The target is UPF0102 protein ED352_12635, from Bacteroidales.

Target sequence: MAKHNELGQWGEQIAADLLVTKGYAIVERNWRVGNMELDIVAMKGSRIVFVEVKTRSSDFVDPADAVDRRRMMRMVRAAHSYVRSREIPHEVQFDVIIIVGNPESGATPRVEHIADAFLPPLRTVR

Starting minibinder sequence: SEREELEELKEELFAELAKLGKILSRAKGADELRKIFFEFYSIVNKEESLSKLEEFAKSKKFKEFVSAVKELGKQ

This is the structural model for those sequences.
Amino acid sequence: MAKHNELGQWGEQIAADLLVTKGYAIVERNWRVGNMELDIVAMKGSRIVFVEVKTRSSDFVDPADAVDRRRMMRMVRAAHSYVRSREIPHEVQFDVIIIVGNPESGATPRVEHIADAFLPPLRTVR
Amino acid sequence: SEREELEELKEELFAELAKLGKILSRAKGADELRKIFFEFYSIVNKEESLSKLEEFAKSKKFKEFVSAVKELGKQ
Repeated sequence: MAKHNELGQWGEQIAADLLVTKGYAIVERNWRVGNMELDIVAMKGSRIVFVEVKTRSSDFVDPADAVDRRRMMRMVRAAHSYVRSREIPHEVQFDVIIIVGNPESGATPRVEHIADAFLPPLRTVR
Repeated sequence: SEREELEELKEELFAELAKLGKILSRAKGADELRKIFFEFYSIVNKEESLSKLEEFAKSKKFKEFVSAVKELGKQ
């Protein structure tokens, strides 16, 4: 509901601020086309970086909210559509930022930034 | 030294681009300007010649881009 949207917006702003301190140049936020969504699109060095932001009010992780392969594939598909539509020549990177905290508490939230968090699942070679 | 001057100019240009990116990140219908942003970001990132980077920074193309993004930000 509205409180849940406020938590997500709060977390995204914290993520955006963190990325700026790490030298990312944010260019787009909350991109939506049809059923495709991207939270943050940024540049870092020679790469275009797509950042997924996960915000929680506590350390509890509902098993149903665990990232699964289907959710990752949707993000990868959205990123590829973004890149093609803008003819972007940069290598692609995927980051995840996890924020645990409560905007009402005044306490510093816990933030984990996982840079380069996924390999492309269809062409991954190890 | 010339290398230090190159690095300082790159830092200035990346800071300017970051400010423009912030404007673009809030804008709707700015896809063409975002495309130019990605192109110019790549130019600044890859350039190794101080004189060429100075030429880019003073170019009409770059100045027009900066002006267009700032005008967008007034909306």

All structures and binding outcomes described here are computed predictions, with no measurements behind them.

The first mutant changes binder Leu24 to Gln and Arg34 to Lys, and the predicted effect on affinity is detrimental. In the starting design, Leu24 only grazes target Val27, whereas Arg34 lies against target Val27 and Glu28, hydrogen-bonding to the backbone of the first and forming a salt bridge with the second. The mutant cannot be placed reliably on the target. Lysine keeps the charge but may be unable to bridge both sites as a guanidinium group does. The starting design remains the parent, the best design so far and the basis of the next mutant.

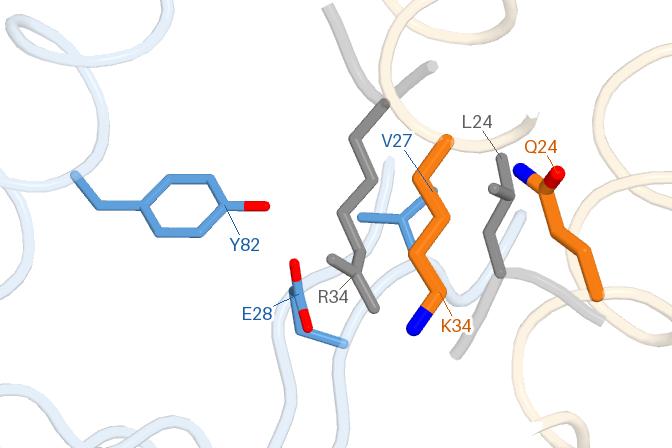
Arg34 to Lys and Leu24 to Gln near target Val27, Glu28 and Tyr82, with old side chains gray, new ones orange and target residues blue. In every panel, a dashed line is a polar contact in that particular model; the text follows the consensus of the predictions, so the two can differ.

Changing Ser25 to Leu and Arg34 to Leu yields a binder predicted to grip the target less firmly than the parent. Ser25 lies along the target strand from Ile26 to Arg29 and shares a backbone hydrogen bond with target Val27. No dependable complex emerges for the mutant. Leucine cannot reproduce the polar bonds of Arg34, and at position 25 it may crowd the strand.

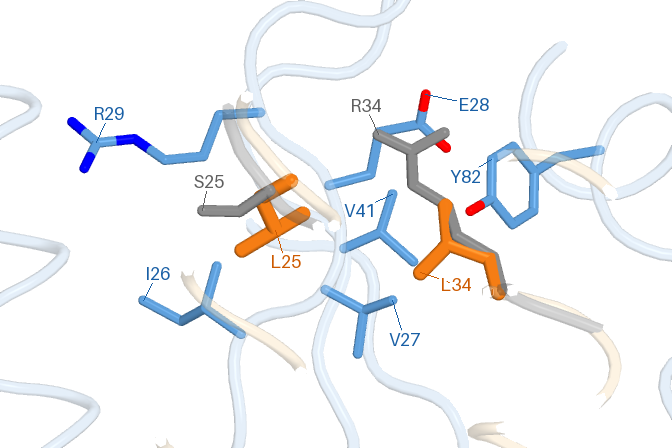
Ser25 to Leu and Arg34 to Leu, overlaid on the parent's pose beside target Ile26 through Arg29.

With Gly21 to Ser and Lys22 to Leu, predicted binding moves upward. Gly21, in helix 1, only brushes target Ile26 and Val27; serine rests against target Ala25 and Val27 and hydrogen-bonds to the backbone of target Ile26. Residue 22 makes marginal contact with target Ile26 either way, so serine is the likelier contributor. In helix 2, Asp31, Tyr41 and Asn45 gain packing against target Arg86, Gly45 and Ser46, respectively. Both substitutions are carried forward.

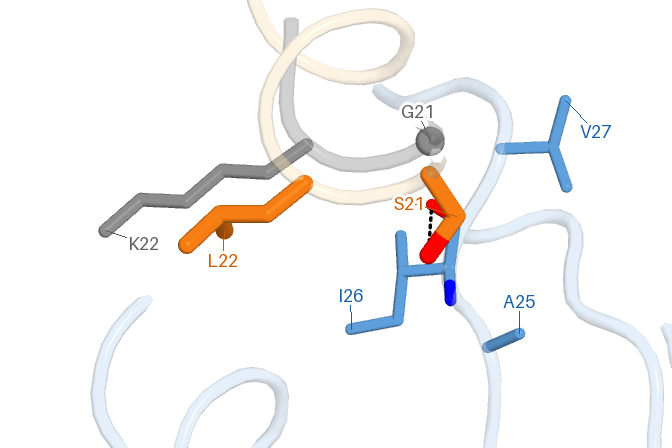
Gly21 to Ser and Lys22 to Leu with target Ala25, Ile26 and Val27.

The expected effect of Arg34 to Phe, Phe38 to Glu and Ser42 to Glu is strongly detrimental. In the parent, Phe38 sits among target Val27, Met43, Ile48, Tyr82 and Ile88, while Ser42 just reaches target His90. The mutant has no convincing binding mode, plausibly because it puts a charge into a hydrophobic patch while removing the Arg34 salt bridge.

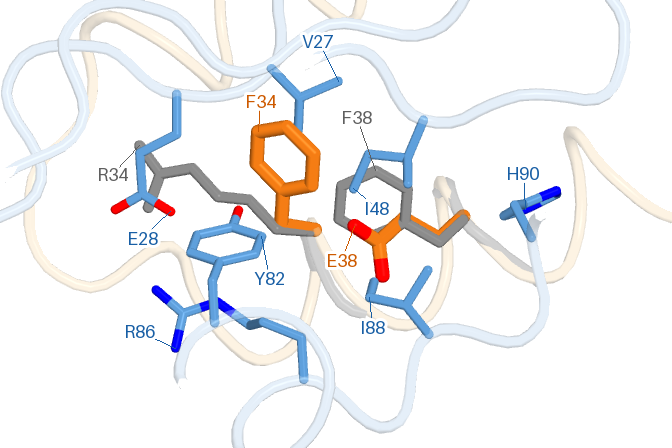
Phe38 to Glu and Arg34 to Phe, overlaid on the parent's pose near target Val27, Glu28, Ile48, Tyr82 and Ile88.

Leu22 to Ile with Asp31 to Gln gives a weaker modelled grip than the parent's. Isoleucine skims target Ile26 much as leucine does. Asp31 forms a salt bridge with target Arg86 but lies near the like charge of target Glu28; glutamine hydrogen-bonds to both. The lost ion pair may outweigh the relief from repulsion.

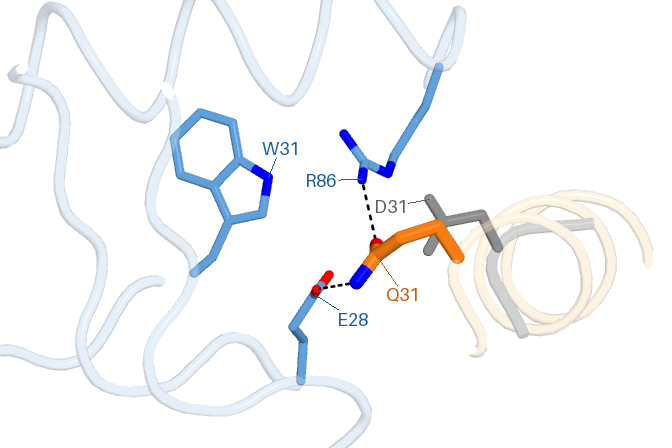
Asp31 to Gln with target Glu28, Trp31 and Arg86.

For Leu22 to Glu and Ser25 to Thr, the predicted direction of binding is downward. Leu22 has little contact in the parent, while Ser25 fits against target Ile26, Val27 and Arg29. The mutant's placement is uncertain, and the contacts do not reveal which change is responsible.

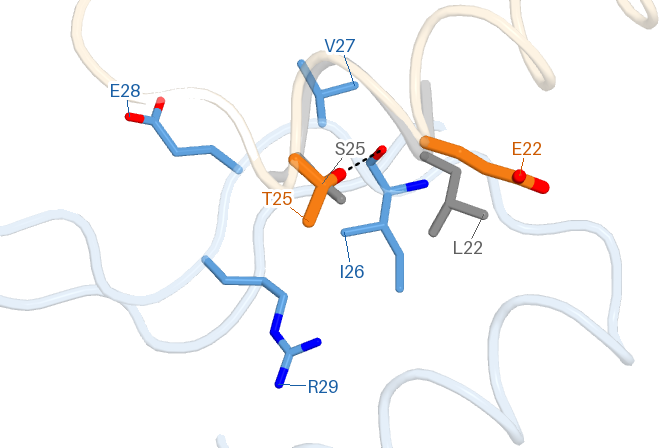
Ser25 to Thr and Leu22 to Glu beside target Ile26 through Arg29.

Arg34 to Tyr, Phe38 to Thr and Asn45 to Ser together have a detrimental effect on computed affinity. Tyr34 hydrogen-bonds to the backbone of target Ile26, but the salt bridge to target Glu28 is gone, and neither Thr38 nor Ser45 keeps a steady contact. The binder shifts, bringing Leu22 against target Ala16, Asp17 and Val20. That gain apparently does not offset the losses along helix 2.

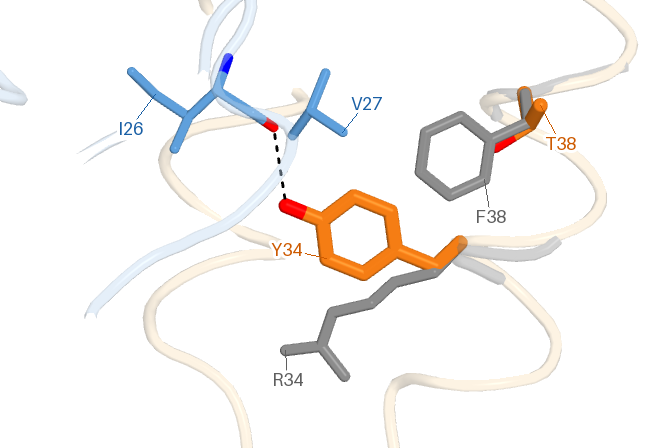
Phe38 to Thr and Arg34 to Tyr near target Ile26 and Val27, with the parent overlaid on the new pose.

Ser25 to Val with Asn45 to Arg yields a binder expected to hold the target more firmly than the parent. Val25 meets target Ile26, Glu28 and Arg29, and Arg45 keeps the contact with target Ser46. The binder shifts so that Ala18 reaches target Gly23 and Leu22 meets target Ala16 and Val20, while Asp31 loses its salt bridge to target Arg86. Added nonpolar packing along helix 1 may explain the gain. This mutant becomes the parent.

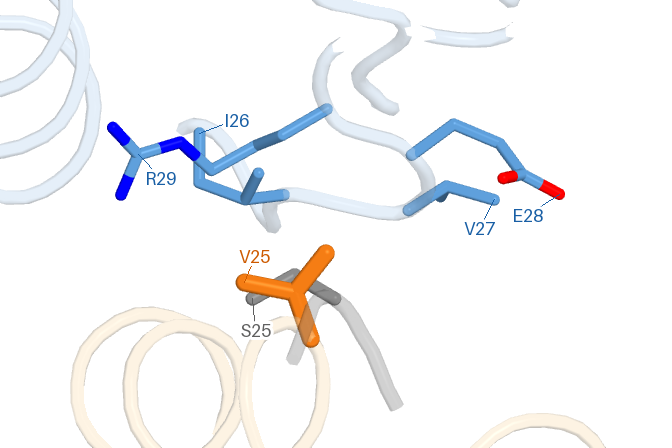
Ser25 to Val with target Ile26, Val27, Glu28 and Arg29.

With Leu22 to Ser, Val25 to Ala and Tyr41 to Phe, predicted binding falls sharply. No reliable complex is obtained. The smaller side chains probably give up packing against target Ala16 and Val20 and against the strand around target Ile26. Phenylalanine could preserve the Tyr41 contacts with target Ala25 and Met43, but it has no hydroxyl to offer the backbone of target Gly45.

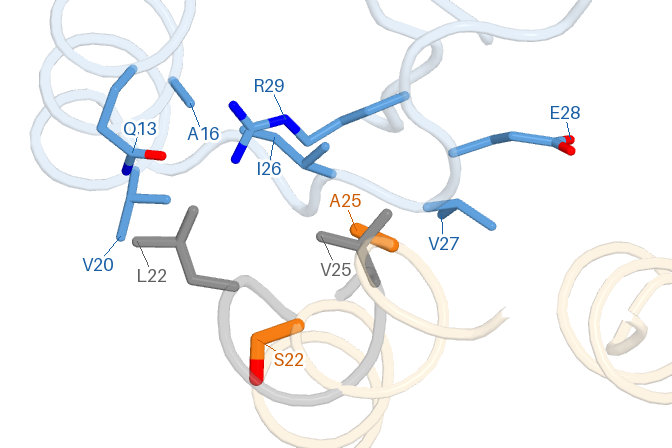
Val25 to Ala and Leu22 to Ser with target Ala16, Val20 and Ile26 through Arg29.

The predicted effect of Leu22 to Met and Phe38 to Tyr is strongly detrimental. In the parent, Leu22 covers target Ala16 and Val20, and Phe38 covers target Val27 and Met43. The mutant's position is unresolved. Flexible methionine may fit the target helix less well than leucine, but the two changes are not separated here.

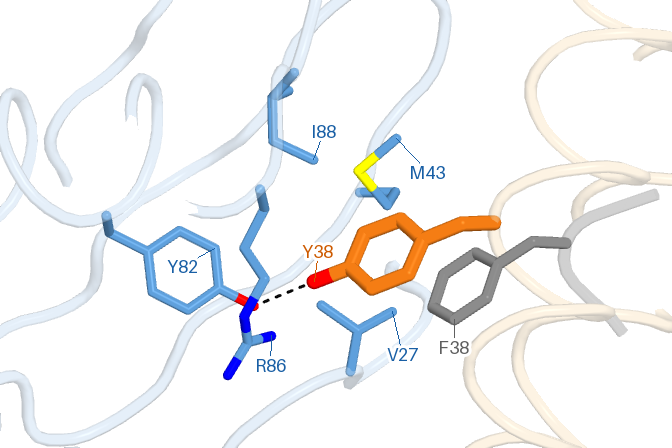
Phe38 to Tyr with target Val27, Met43, Tyr82, Arg86 and Ile88.

Leu22 to Lys with Tyr41 to Phe produces a binder predicted to grip far less firmly than the parent. It adopts no credible bound arrangement. Lysine would bring a charge to nonpolar target Ala16 and Val20, and phenylalanine would forfeit the hydrogen bond to target Gly45; either could contribute.

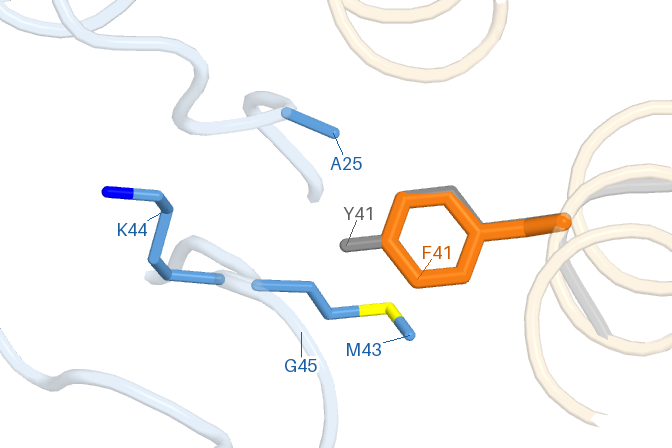
Tyr41 to Phe, overlaid on the parent's pose near target Ala25, Met43, Lys44 and Gly45.

For Phe38 to Gly and Tyr41 to Phe, computed binding moves steeply downward. The mutant cannot be positioned with confidence. Glycine removes the ring that covers target Val27 and Met43 and may also destabilize helix 2, on top of any cost from the missing Tyr41 hydroxyl.

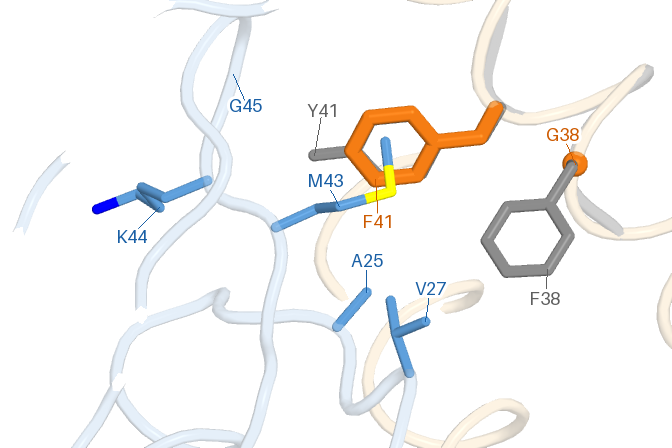
Tyr41 to Phe and Phe38 to Gly, overlaid on the parent's pose near target Ala25, Val27, Met43 and Gly45.

Ala18 to Val and Ser21 to Val are together expected to be highly detrimental to affinity. Ala18 sits against target Val20 and Gly23, while Ser21 contacts target Ala25 and bonds to the backbone of target Ile26. The mutant gives no trustworthy pose. Branched valines may be too bulky for this close approach, and a valine side chain cannot form a hydrogen bond.

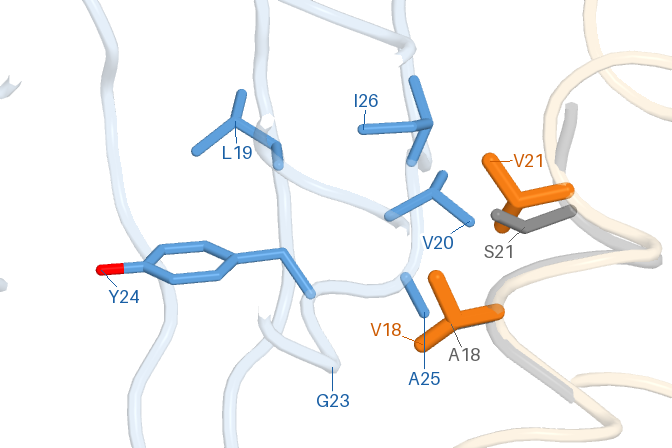
Ser21 to Val and Ala18 to Val, overlaid on the parent's pose near target Val20, Gly23, Ala25 and Ile26.

Ala15 to Lys, Arg26 to Glu and Phe38 to Tyr yield a firmer predicted grip than the parent's. Neither Ala15 nor Arg26 has a steady contact. Lys15 now grazes target Thr21 and Gly23, and Glu26 forms a salt bridge with target Arg29, a plausible source of the gain. Tyr38 retains the contacts with target Val27 and Met43, while Leu22 loses target Ala16. Since tyrosine is tolerated here, methionine becomes the stronger suspect in their earlier pairing. All three substitutions are kept.

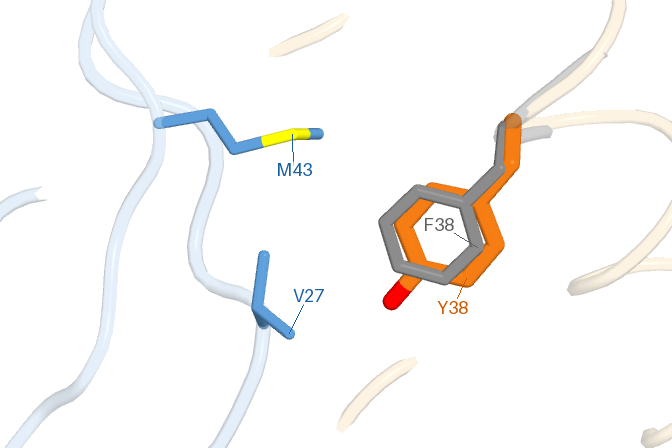
Phe38 to Tyr with target Val27 and Met43.

With Lys15 to Ala, Ser21 to Gly and Tyr38 to Phe, predicted binding drops sharply. No well-defined complex results. Ala15 and Phe38 both served in the previous parent, which points toward position 21. Glycine would lose serine's packing against target Ala25 and Ile26 and its hydrogen bond to the latter, and may loosen helix 1.

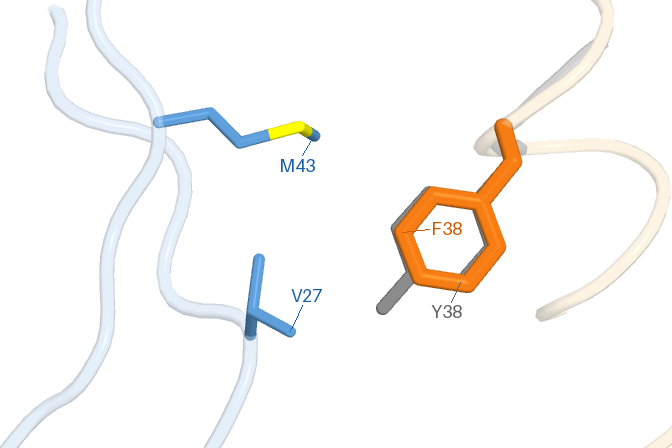
Tyr38 to Phe, overlaid on the parent's pose beside target Val27 and Met43.

The computed effect of Ser21 to Gly, Leu22 to Lys and Arg45 to Asn is strongly detrimental. In the parent, Ser21 bonds to target Ile26, Leu22 meets target Val20, and Arg45 lies along target Gly45 and Ser46. The mutant has no reliable placement, although each change restores a starting residue. The shifted interface may depend on contacts that the starting design did without.

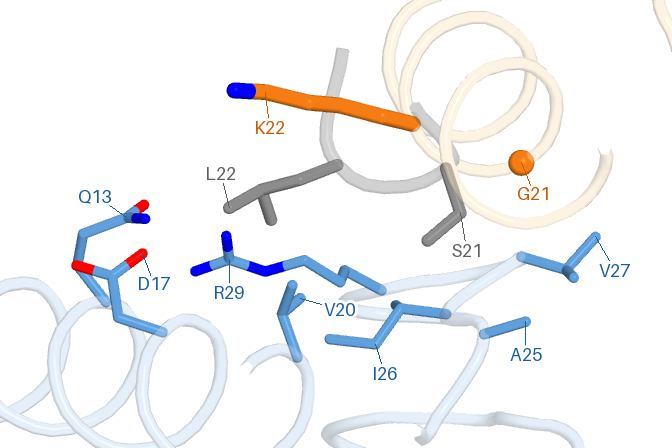
Ser21 to Gly and Leu22 to Lys with target Asp17, Val20, Ala25 and Ile26.

Leu20 to Ala, Phe62 to Tyr and Ser67 to Ala give a binder modelled to hold the target more firmly than the parent. Position 20 in helix 1 and positions 62 and 67 in helix 4 have no steady target contact before or after. Binder Phe37 gains contact with target Met43, perhaps through an adjustment between the helices, but the contacts offer no direct explanation. These substitutions pass into the parent.

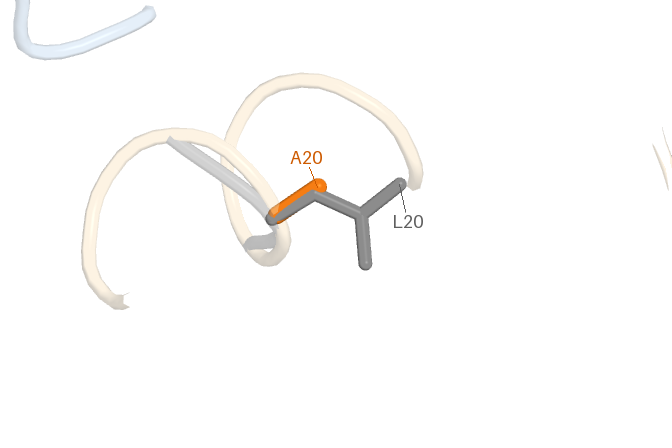
Leu20 to Ala, with no target residue close enough to be drawn.

For Ala18 to Ser, Leu22 to Phe and Glu26 to His, the expected direction of binding is steeply downward. The mutant's binding mode is undetermined. Histidine cannot replace the Glu26 salt bridge to target Arg29, and polar serine and bulky phenylalanine may both fit poorly around target Val20, which Ala18 and Leu22 contact in the parent.

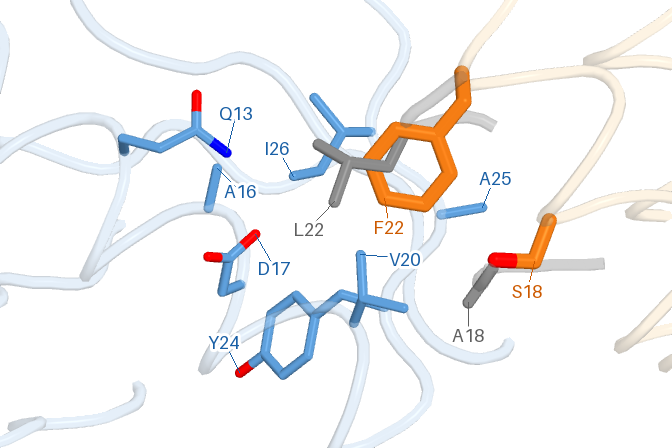
Leu22 to Phe and Ala18 to Ser with target Ala16, Asp17, Val20 and Ile26.

Ser21 to Tyr with Leu22 to Gln has a strongly detrimental effect on predicted affinity. No dependable pose is found. Tyrosine is probably too large for serine's place against target Ala25 and Ile26, and glutamine offers a polar amide where leucine meets target Val20.

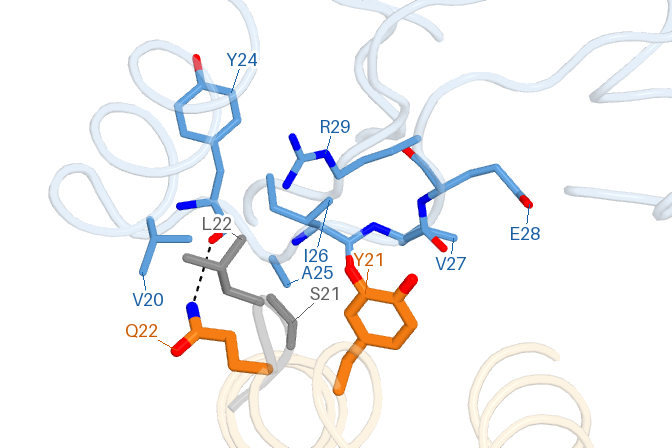
Ser21 to Tyr and Leu22 to Gln with target Val20 and Tyr24 through Arg29.

The best design overall is the parent that acquired Leu20 to Ala, Phe62 to Tyr and Ser67 to Ala. It also carries Ala15 to Lys, Gly21 to Ser, Lys22 to Leu, Ser25 to Val, Arg26 to Glu, Phe38 to Tyr and Asn45 to Arg. It is predicted to bind far better than the starting design, through a confidently modelled interface.

Final sequence: SEREELEELKEELFKELAKASLILVEAKGADELRKIFYEFYSIVRKEESLSKLEEFAKSKKYKEFVAAVKELGKQ

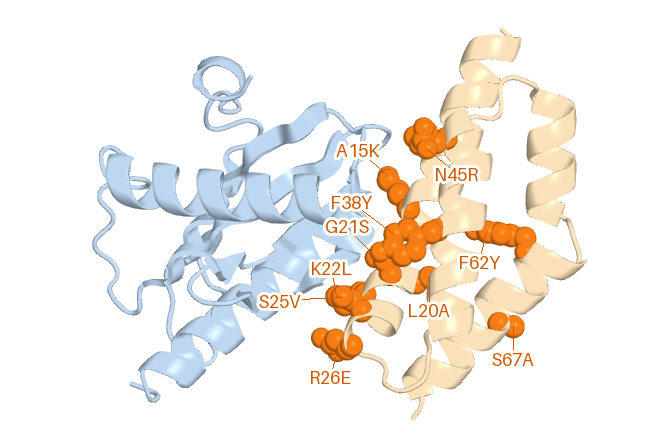
The final complex, with the target pale blue, the binder pale orange and side chains that differ from the start as orange spheres.

The predictions favor a binder that lays two helices over the nonpolar surface of target Val20, Ala25, Ile26, Val27 and Met43, with polar bonds alongside. On helix 1, they favor small Ala18 against target Val20 and Gly23, small hydrogen-bonding Ser21 at the backbone of target Ile26, aliphatic Leu22 on target Val20, compact Val25 along the strand, and acidic Glu26 opposite target Arg29. On helix 2, they favor aromatic residues at 37, 38 and 41 around target Met43, with Tyr41 bonding to target Gly45 and Arg45 resting on the same loop. Binder Asp31 and Arg34 form salt bridges in the early pose but are not among the final contacts.

The predictions disfavor bulk at binder positions 18 and 21, a return to glycine at 21, replacement of Leu22 even by other hydrophobic residues, small or charged side chains at 38, and loss of the Tyr41 hydroxyl. Because every mutant combines substitutions, each single-position preference is an inference.